An isoleucine sits between two aspartates on a helix of the target, an HNH endonuclease from Cyanophyceae (the sequence may be just one domain of it). It offers a hydrophobic foothold in a largely helical site that mixes greasy, hydroxyl-bearing and acidic side chains.

Target sequence: MPMQRERYPDDWDAIALQIKTEAGWKCQECGRECRRSGETLSDFIDRVVTETPSQLLDEIIDKPARFILTVAHLNHIPEDCRRENLKALCSVCHCRYDLKAMARKKRLKREYHGQQRLFDLDN

The binder is a 93-residue minibinder that meets this site with two helices.

Starting design: GREELERLREEIKREYRELKRQVKGLVRELDEVRRELRDVERAAAGGNGEGAEREERRLERRIREIIRDMKRYAREMDELEAEAAAVEAELAQ

The predicted pose of the binder on its target:
Amino acid sequence: MPMQRERYPDDWDAIALQIKTEAGWKCQECGRECRRSGETLSDFIDRVVTETPSQLLDEIIDKPARFILTVAHLNHIPEDCRRENLKALCSVCHCRYDLKAMARKKRLKREYHGQQRLFDLDN
Amino acid sequence: GREELERLREEIKREYRELKRQVKGLVRELDEVRRELRDVERAAAGGNGEGAEREERRLERRIREIIRDMKRYAREMDELEAEAAAVEAELAQ
């Protein structure tokens, strides 16, 4: 299901690019180097290989999407593009951040209904 | 036709996996060569460095060769990604 793009401002791409550029194309949570806009895999490797540990190089090859920098809304409200609400996160850290919010919401929903089912298939 | 495009897609996937394997092999060798270089540098600092300067130069050359090969393979992987994208676009029509 696509994101709710209509909730993002028309200039979101420019805002996101500014945030990523100000972060130096590094994740602001874990510090990993990320691919710049338009940077090919080969150009990215050339830029980072000298200072990158073997384990991380292996990850670049196996899971290149983990090295894409995104911009997260800390309060999860897309309309709120104040600088202090925006953080440049690699896809791993962004996913982890979103999963924590989802887990909190699911727990609150379960407590509201007061039910536990043995055969609930949600993992 | 569609059948030919689907065959091409699978061939591109096979080639991409092979290149990925080759680059991962180079990553392992790079790790090994970097460890050897640190050992040689430590021995040279400790006064056990007869021949150490020659060995350091050899290992440094090997590191440069590995990085060059990784870049070449990564460029080929970039080309395959572009080809795959074109095939997927054609299949979506």
């Amino acid at each position: 299901m696509p994101m709710q793009r209509e909730r993002y401002p028309d200039d979101w791409d420019a805002i996101a690019l500014q945030i990523k550029t100000e972060a130096g194309w590094k994740c602001q949570e874990c510090g990993r180097e990320c691919r710049r806009s338009g940077e090919t895999l080969s150009d990215f490797i050339d830029r980072v290989v000298t200072e990158t540990p073997s384990q991380l190089l292996d990850e670049i090859i196996d899971k290149p999407a983990r090295f894409i920098l995104t911009v997260a809304h800390l309060n999860h409200i897309p309309e709120d593009c104040r600088r202090e609400n925006l953080k440049a996160l690699c896809s791993v850290c962004h996913c982890r951040y979103d999963l924590k919010a989802m887990a909190r919401k699911k727990r609150l929903k379960r407590e509201y209904h007061g039910q536990q089912r043995l055969f609930d298939l949600d993992n | 036709g569609r059948e030919e495009l689907e065959r091409l897609r699978e061939e591109i996937k096979r080639e991409y996996r092979e290149l990925k394997r080759q680059v991962k092999g180079l990553v392992r060798e790079l790790d090994e060569v970097r460890r050897e270089l640190r050992d040689v540098e430590r021995a040279a600092a400790g006064g056990n460095g007869e021949g150490a300067e020659r060995e350091e130069r050899r290992l440094e050359r090997r590191i440069r060769e590995i990085i060059r090969d990784m870049k070449r393979y990564a460029r080929e992987m970039d080309e395959l990604e572009a080809e795959a994208a074109a095939v997927e676009a054609e299949l979506a029509q």

All structures and outcomes here are computed, so each verdict on binding is a prediction drawn from a model of the interface. Each trial mutates the current lead, which at first is the starting design, and is judged against it.

## Trial 1: K20V

Lys20, on the binder's first helix, rests against that isoleucine, the target's Ile61. K20V is predicted to be harmful, and the starting design remains the current lead. The variant cannot be placed reliably on the target. Valine is hydrophobic, but it may be too short to cover the distance that lysine spans, and it gives up a positive charge near the target's Asp62.

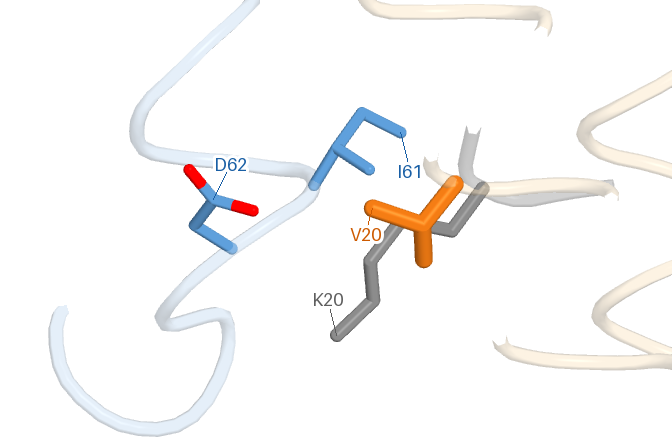
K20V near the target's Ile61 and Asp62, with the old side chain gray, the new one orange and target residues blue. Each close-up shows one of several predicted models, with close polar atoms joined by dashes; only those that persist from model to model count as bonds in the text.

## Trial 2: R34K

Arg34, further along the first helix, hydrogen-bonds to the target's backbone at Val49, Thr50 and Thr52. With R34K, predicted binding is weaker, and the mutation is dropped. No dependable complex emerges. Since the charge is unchanged, the likely loss is arginine's broad guanidinium group, which can donate hydrogen bonds to several carbonyls more readily than lysine's single amine.

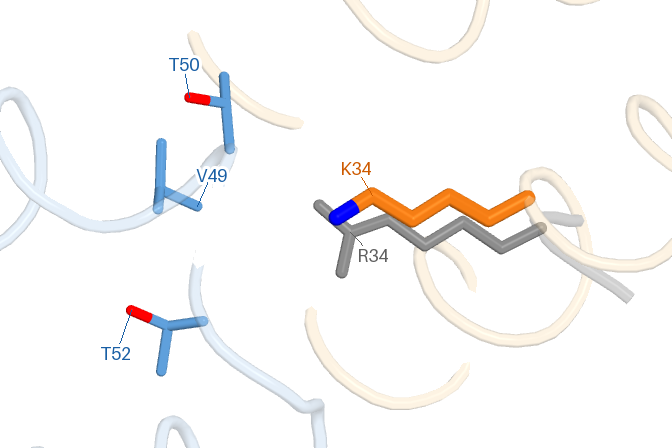
R34K beside the target's Val49, Thr50 and Thr52.

## Trial 3: K24Q+A74V+E76R

Lys24 lies against the target's Asp58 and forms a salt bridge with Asp62. On the second helix, Ala74 touches the target's Ser42, while Glu76 has no lasting contact. The combination is predicted to be helpful and becomes the current lead.

Val74 reaches the target's Leu41 and Ile45 as well as Ser42, plausibly filling hydrophobic space that alanine leaves open. Gln24 only grazes Asp58, Ile61 and Asp62, and the binder's Lys20 takes over the salt bridge to Asp62. Arg76 makes no stable contact. The trial cannot divide the credit among the three.

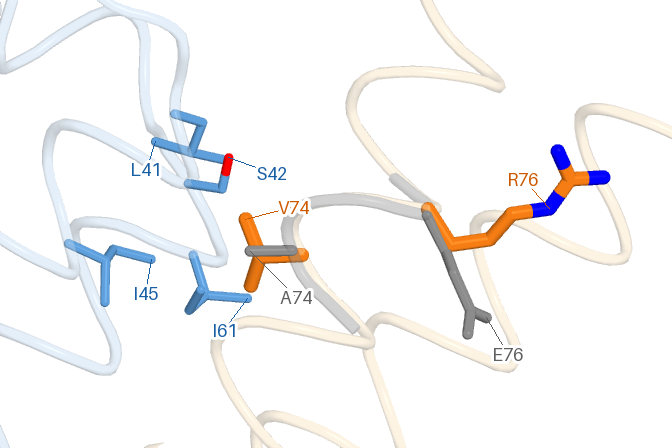
A74V and E76R, shown with the target's Leu41, Ser42, Ile45 and Ile61.

## Trial 4: K20R+V23I+D78T

Lys20 and Val23 both touch the target's Ile61, and Lys20 pairs with Asp62. Asp78 hydrogen-bonds to the target's Ser42 and to the backbone of Leu41 and Ser42. Predicted binding is much weaker, so the current lead stands. The model finds no convincing placement. Threonine lacks the carboxylate that suits those hydrogen bonds, although either larger residue near Ile61 could also be at fault.

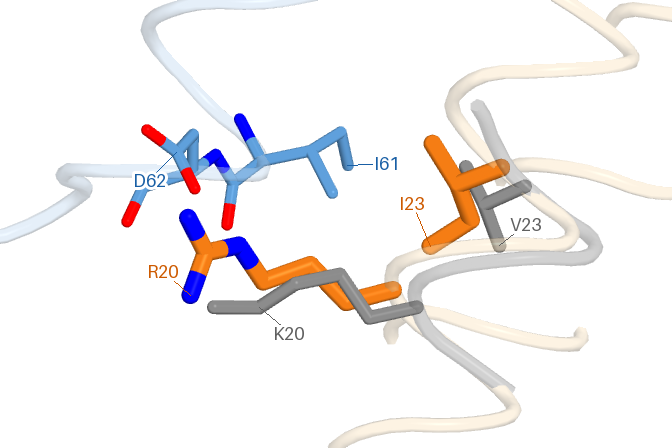
K20R and V23I, overlaid on the earlier pose near the target's Ile61 and Asp62.

## Trial 5: D31N+I67E+V74T

Asp31 hydrogen-bonds to the target's Ser54, Ile67 leans on Val49, and Val74 meets Leu41, Ser42 and Ile45. These mutations are predicted to be very harmful and are discarded. The binding mode becomes uncertain. Glutamate and threonine both bring polar atoms to hydrophobic contacts, where shedding water is probably costly.

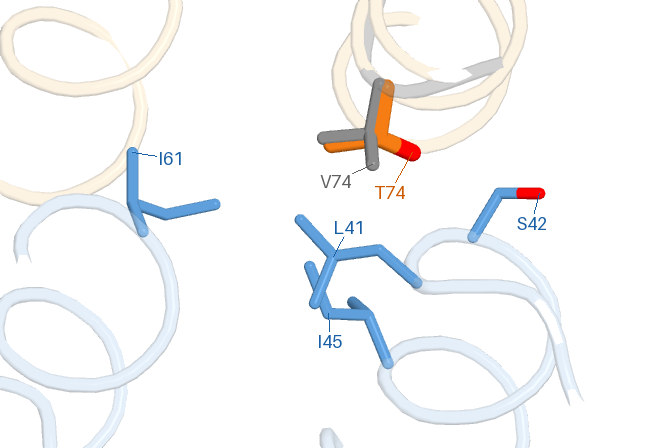
V74T, overlaid on the earlier pose by the target's Leu41, Ser42, Ile45 and Ile61.

## Trial 6: D31Q+V74Y+R75Q

Asp31 bonds to the target's Ser54, Val74 sits by Leu41 and Ile45, and Arg75 brushes Ser42. The variant has far weaker predicted binding and is not kept. It has no trustworthy position on the target. A tyrosine ring may overfill valine's space, and the longer Gln31 may miss Ser54.

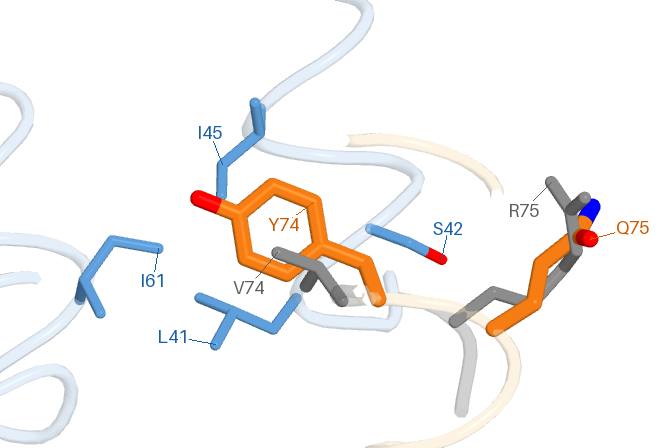
V74Y and R75Q, overlaid on the earlier pose by the target's Leu41, Ser42 and Ile45.

## Trial 7: Q24K

Gln24 makes only light contact with the target's Asp58, Ile61 and Asp62. Restoring the original lysine is predicted to be very harmful, so glutamine stays. The complex can no longer be modelled with confidence, which is surprising given lysine's earlier salt bridge. It might compete with the binder's Lys20 for Asp62, but both lysines coexist in the starting design, so the contacts do not explain so large a loss.

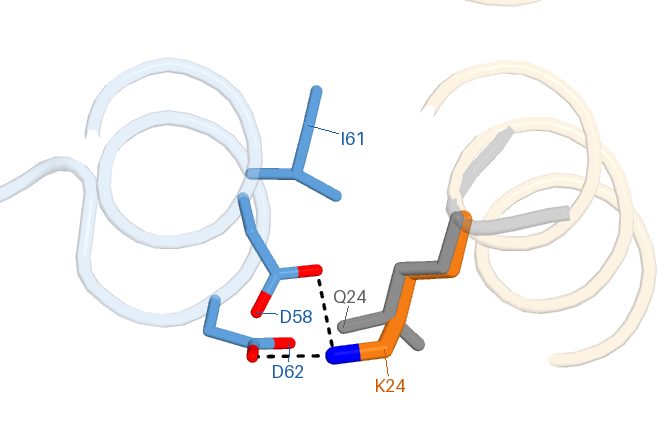
Q24K facing the target's Asp58, Ile61 and Asp62.

## Trial 8: Q24E+V27N+R34N

Gln24 is near the target's Asp58 and Asp62, Val27 nestles against Ser54 and Leu57, and Arg34 bonds to the backbone of Val49 and Thr52. Predicted binding is far weaker, and the current lead is unchanged. No reliable arrangement is found. Each mutation has a plausible cost: Glu24 faces like charges, Asn27 replaces a hydrophobic contact, and Asn34 lacks arginine's reach.

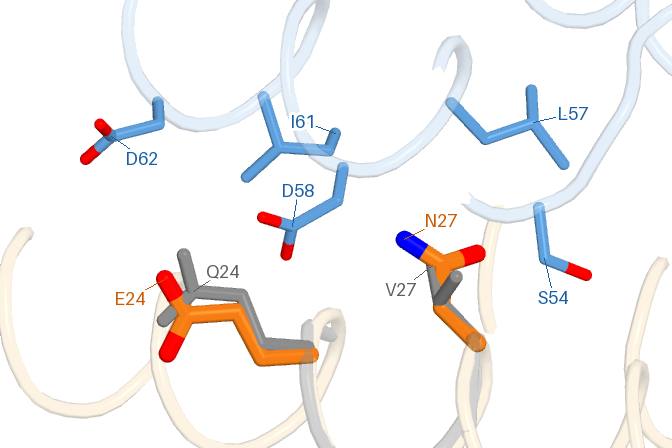
V27N and Q24E, overlaid on the earlier pose by the target's Ser54, Leu57, Asp58, Ile61 and Asp62.

## Trial 9: V74S

Val74 contacts the target's Leu41, Ser42 and Ile45. On its own, V74S is predicted to be harmful, and valine is retained. The model cannot settle on a complex. This isolates position 74 and suggests that valine's nonpolar bulk matters, since a small hydroxyl-bearing side chain is a poor partner for leucine and isoleucine.

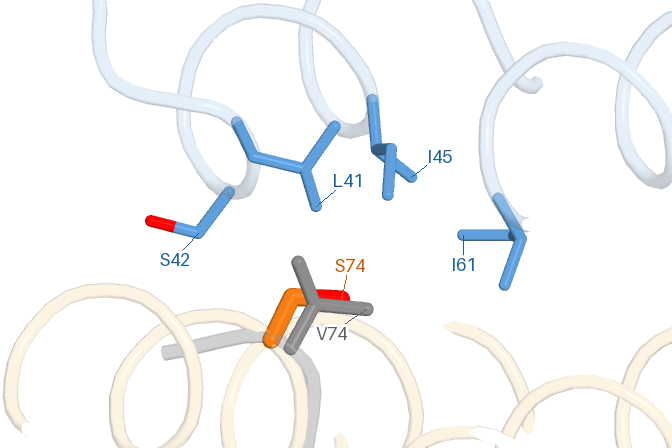
V74S by the target's Leu41, Ser42, Ile45 and Ile61.

## Trial 10: V23I+I67V+D78W

Val23 touches the target's Ile61, Ile67 touches Val49, and Asp78 hydrogen-bonds to Leu41 and Ser42. Together the mutations give much weaker predicted binding and are set aside. The variant lacks a credible bound structure. Tryptophan is the likeliest culprit, being bulky and unable to accept hydrogen bonds as aspartate does, but the two subtler swaps may contribute.

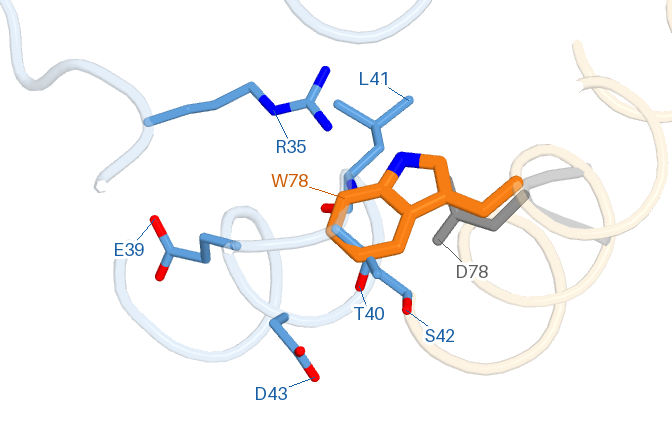
D78W, overlaid on the earlier pose near the target's Thr40, Leu41, Ser42 and Asp43.

## Trial 11: L30I+M70L+R75K

All three residues make glancing contacts with the target: Leu30 with Val49 and Leu57, Met70 with Ile45 and Val49, and Arg75 with Ser42. The set is predicted to be very harmful and is not adopted. Its placement is unresolved. Such light contacts do not account for the result, though altered branching might disturb how the binder's helices fit together.

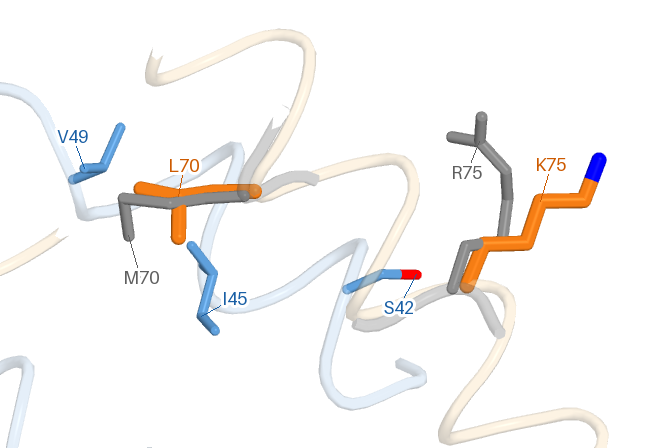
M70L and R75K, overlaid on the earlier pose by the target's Ser42, Ile45 and Val49.

## Trial 12: K20N+K71N+D78S

Lys20 and Lys71 form salt bridges with the target's Asp62 and Asp46 respectively, and Asp78 bonds to Leu41 and Ser42. Predicted binding is much weaker, leaving the current lead in place. No well-defined complex results. All three replacements are shorter and neutral, so they probably give up reach and polar contacts on both helices at once.

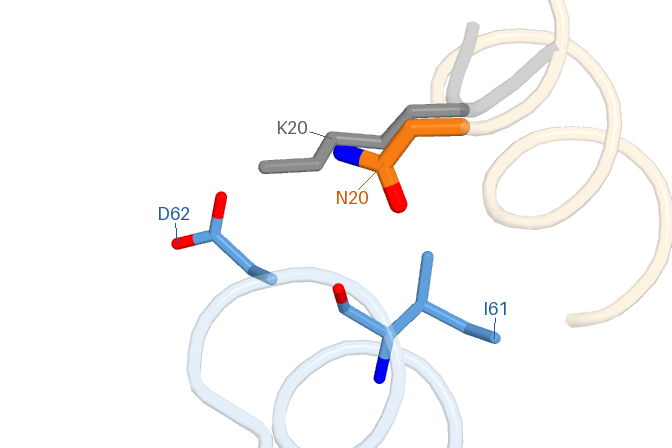
K20N, overlaid on the earlier pose near the target's Ile61 and Asp62.

## Trial 13: K20L+R34Y+V74F

Lys20 contacts the target's Ile61 and Asp62, Arg34 bonds to its backbone at Val49 and Thr52, and Val74 lies against Leu41, Ser42 and Ile45. This more hydrophobic trio is predicted to be very harmful and is rejected. The bound position is again in doubt. Leucine cannot pair with Asp62, tyrosine offers just one hydrogen-bond donor, and phenylalanine may be too large.

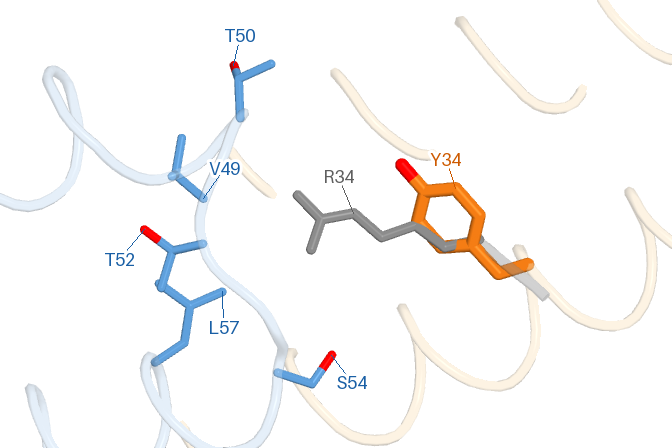
R34Y, overlaid on the earlier pose by the target's Val49, Thr50, Thr52, Ser54 and Leu57.

## Trial 14: Q24N+I67V+V74F

Gln24 skims the target's surface around Ile61, Ile67 meets Val49, and Val74 adjoins Leu41 and Ile45. With these mutations, predicted binding is far weaker, and none is carried forward. The model gives no firm placement. Two side chains shorten while a third grows, which could spoil the match in shape between the surfaces.

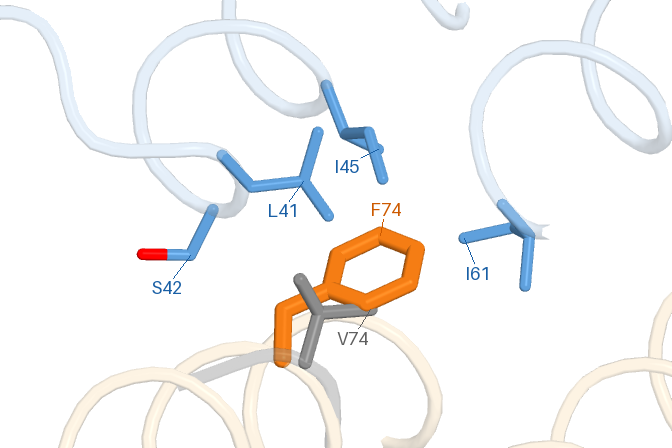
V74F, overlaid on the earlier pose by the target's Leu41, Ser42, Ile45 and Ile61.

## Trial 15: R28K

Arg28, on the first helix, has no persistent contact with the target. R28K is predicted to be helpful and joins the current lead. Lys28 makes no lasting contact either and carries the same charge, so the contacts offer no explanation for the gain.

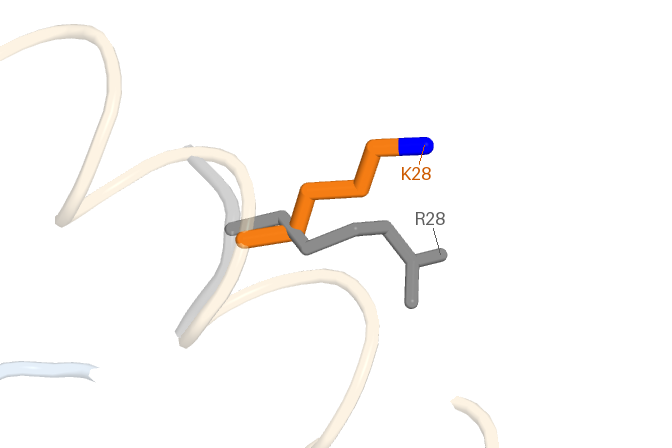
R28K, with no target residue close enough to draw.

## Trial 16: V23L+Q24N+V74I

Val23 and, more lightly, Gln24 touch the target's Ile61, while Val74 contacts Leu41, Ser42 and Ile45. The prediction is for much weaker binding, so the current lead holds. The variant cannot be positioned with any certainty. Positions 23 and 74 each gain only one carbon, which may be too much for a close fit, though Asn24 could equally be responsible.

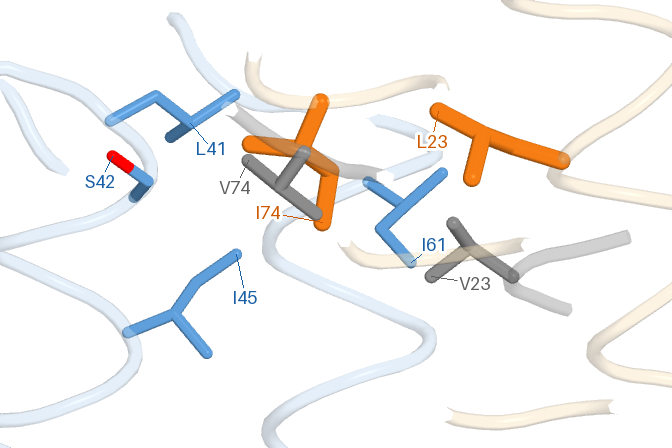
V74I and V23L, shown with the target's Leu41, Ser42, Ile45 and Ile61.

## Trial 17: V23A+K71L+R72V

Val23 rests against the target's Ile61, Lys71 forms a salt bridge with Asp46, and Arg72 has no stable contact. Predicted binding is much stronger, and this variant becomes the current lead.

Leu71 loses the salt bridge but lies against the target's Ser42, Ile45 and Asp46, extending the hydrophobic patch beside the binder's Val74. Ala23 still touches Ile61, and Val72 has no steady partner. Elsewhere, Gln24 settles against Ile61, Met70 against Leu57, and Arg34 gains a hydrogen bond to Ser54. Lys20 loses its contact with Ile61 and its salt bridge to Asp62. The smaller Ala23 may let the helices seat more closely while leucine adds nonpolar contact, but no mutation is tested alone.

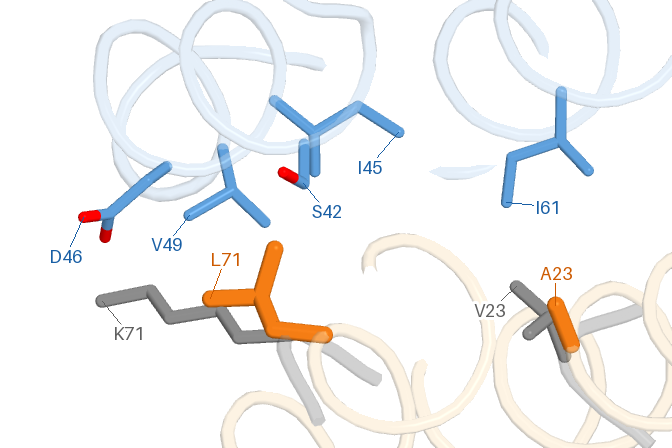
K71L and V23A, shown with the target's Ser42, Ile45, Asp46, Val49 and Ile61.

## What the target wants

The best design overall comes from trial 17 and carries V23A+K24Q+R28K+K71L+R72V+A74V+E76R. Its interface is modelled with confidence, and its predicted binding is far stronger than that of the starting design.

Final design: GREELERLREEIKREYRELKRQAQGLVKELDEVRRELRDVERAAAGGNGEGAEREERRLERRIREIIRDMLVYVRRMDELEAEAAAVEAELAQ

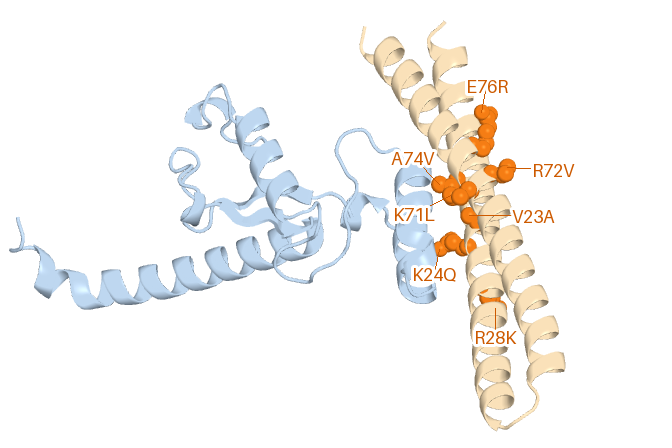
The final complex, with the target pale blue, the binder pale orange and side chains that differ from the start as orange spheres.

The predictions favor a closely fitted nonpolar center. On the binder's first helix, Ala23 meets the target's Ile61, and Val27 meets Ser54, Leu57 and Asp58. On the second, Ile67 covers Val49, Met70 reaches Leu57 and Ile61, and Leu71 and Val74 share Ser42 and Ile45.

Around this center, they favor polar side chains of the right reach. The binder's Arg34 bonds to the target's Ser54 and the backbone of Val49 and Thr52, and Asp78 bonds to Thr40, Ser42 and the backbone of Leu41. Neutral Gln24 bonds to Asp58, while the long Lys20 reaches the backbone of Asp62. Asp31 and Arg75 add contacts with Ser54 and Ser42 respectively. The original salt bridges appear dispensable.

Single mutations argue against valine at binder position 20, lysine at 24 or 34, and serine at 74. Combined mutations suggest, less firmly, avoiding anything larger than valine at 23 or 74, polar residues at 27 or 67, and any replacement of Asp78.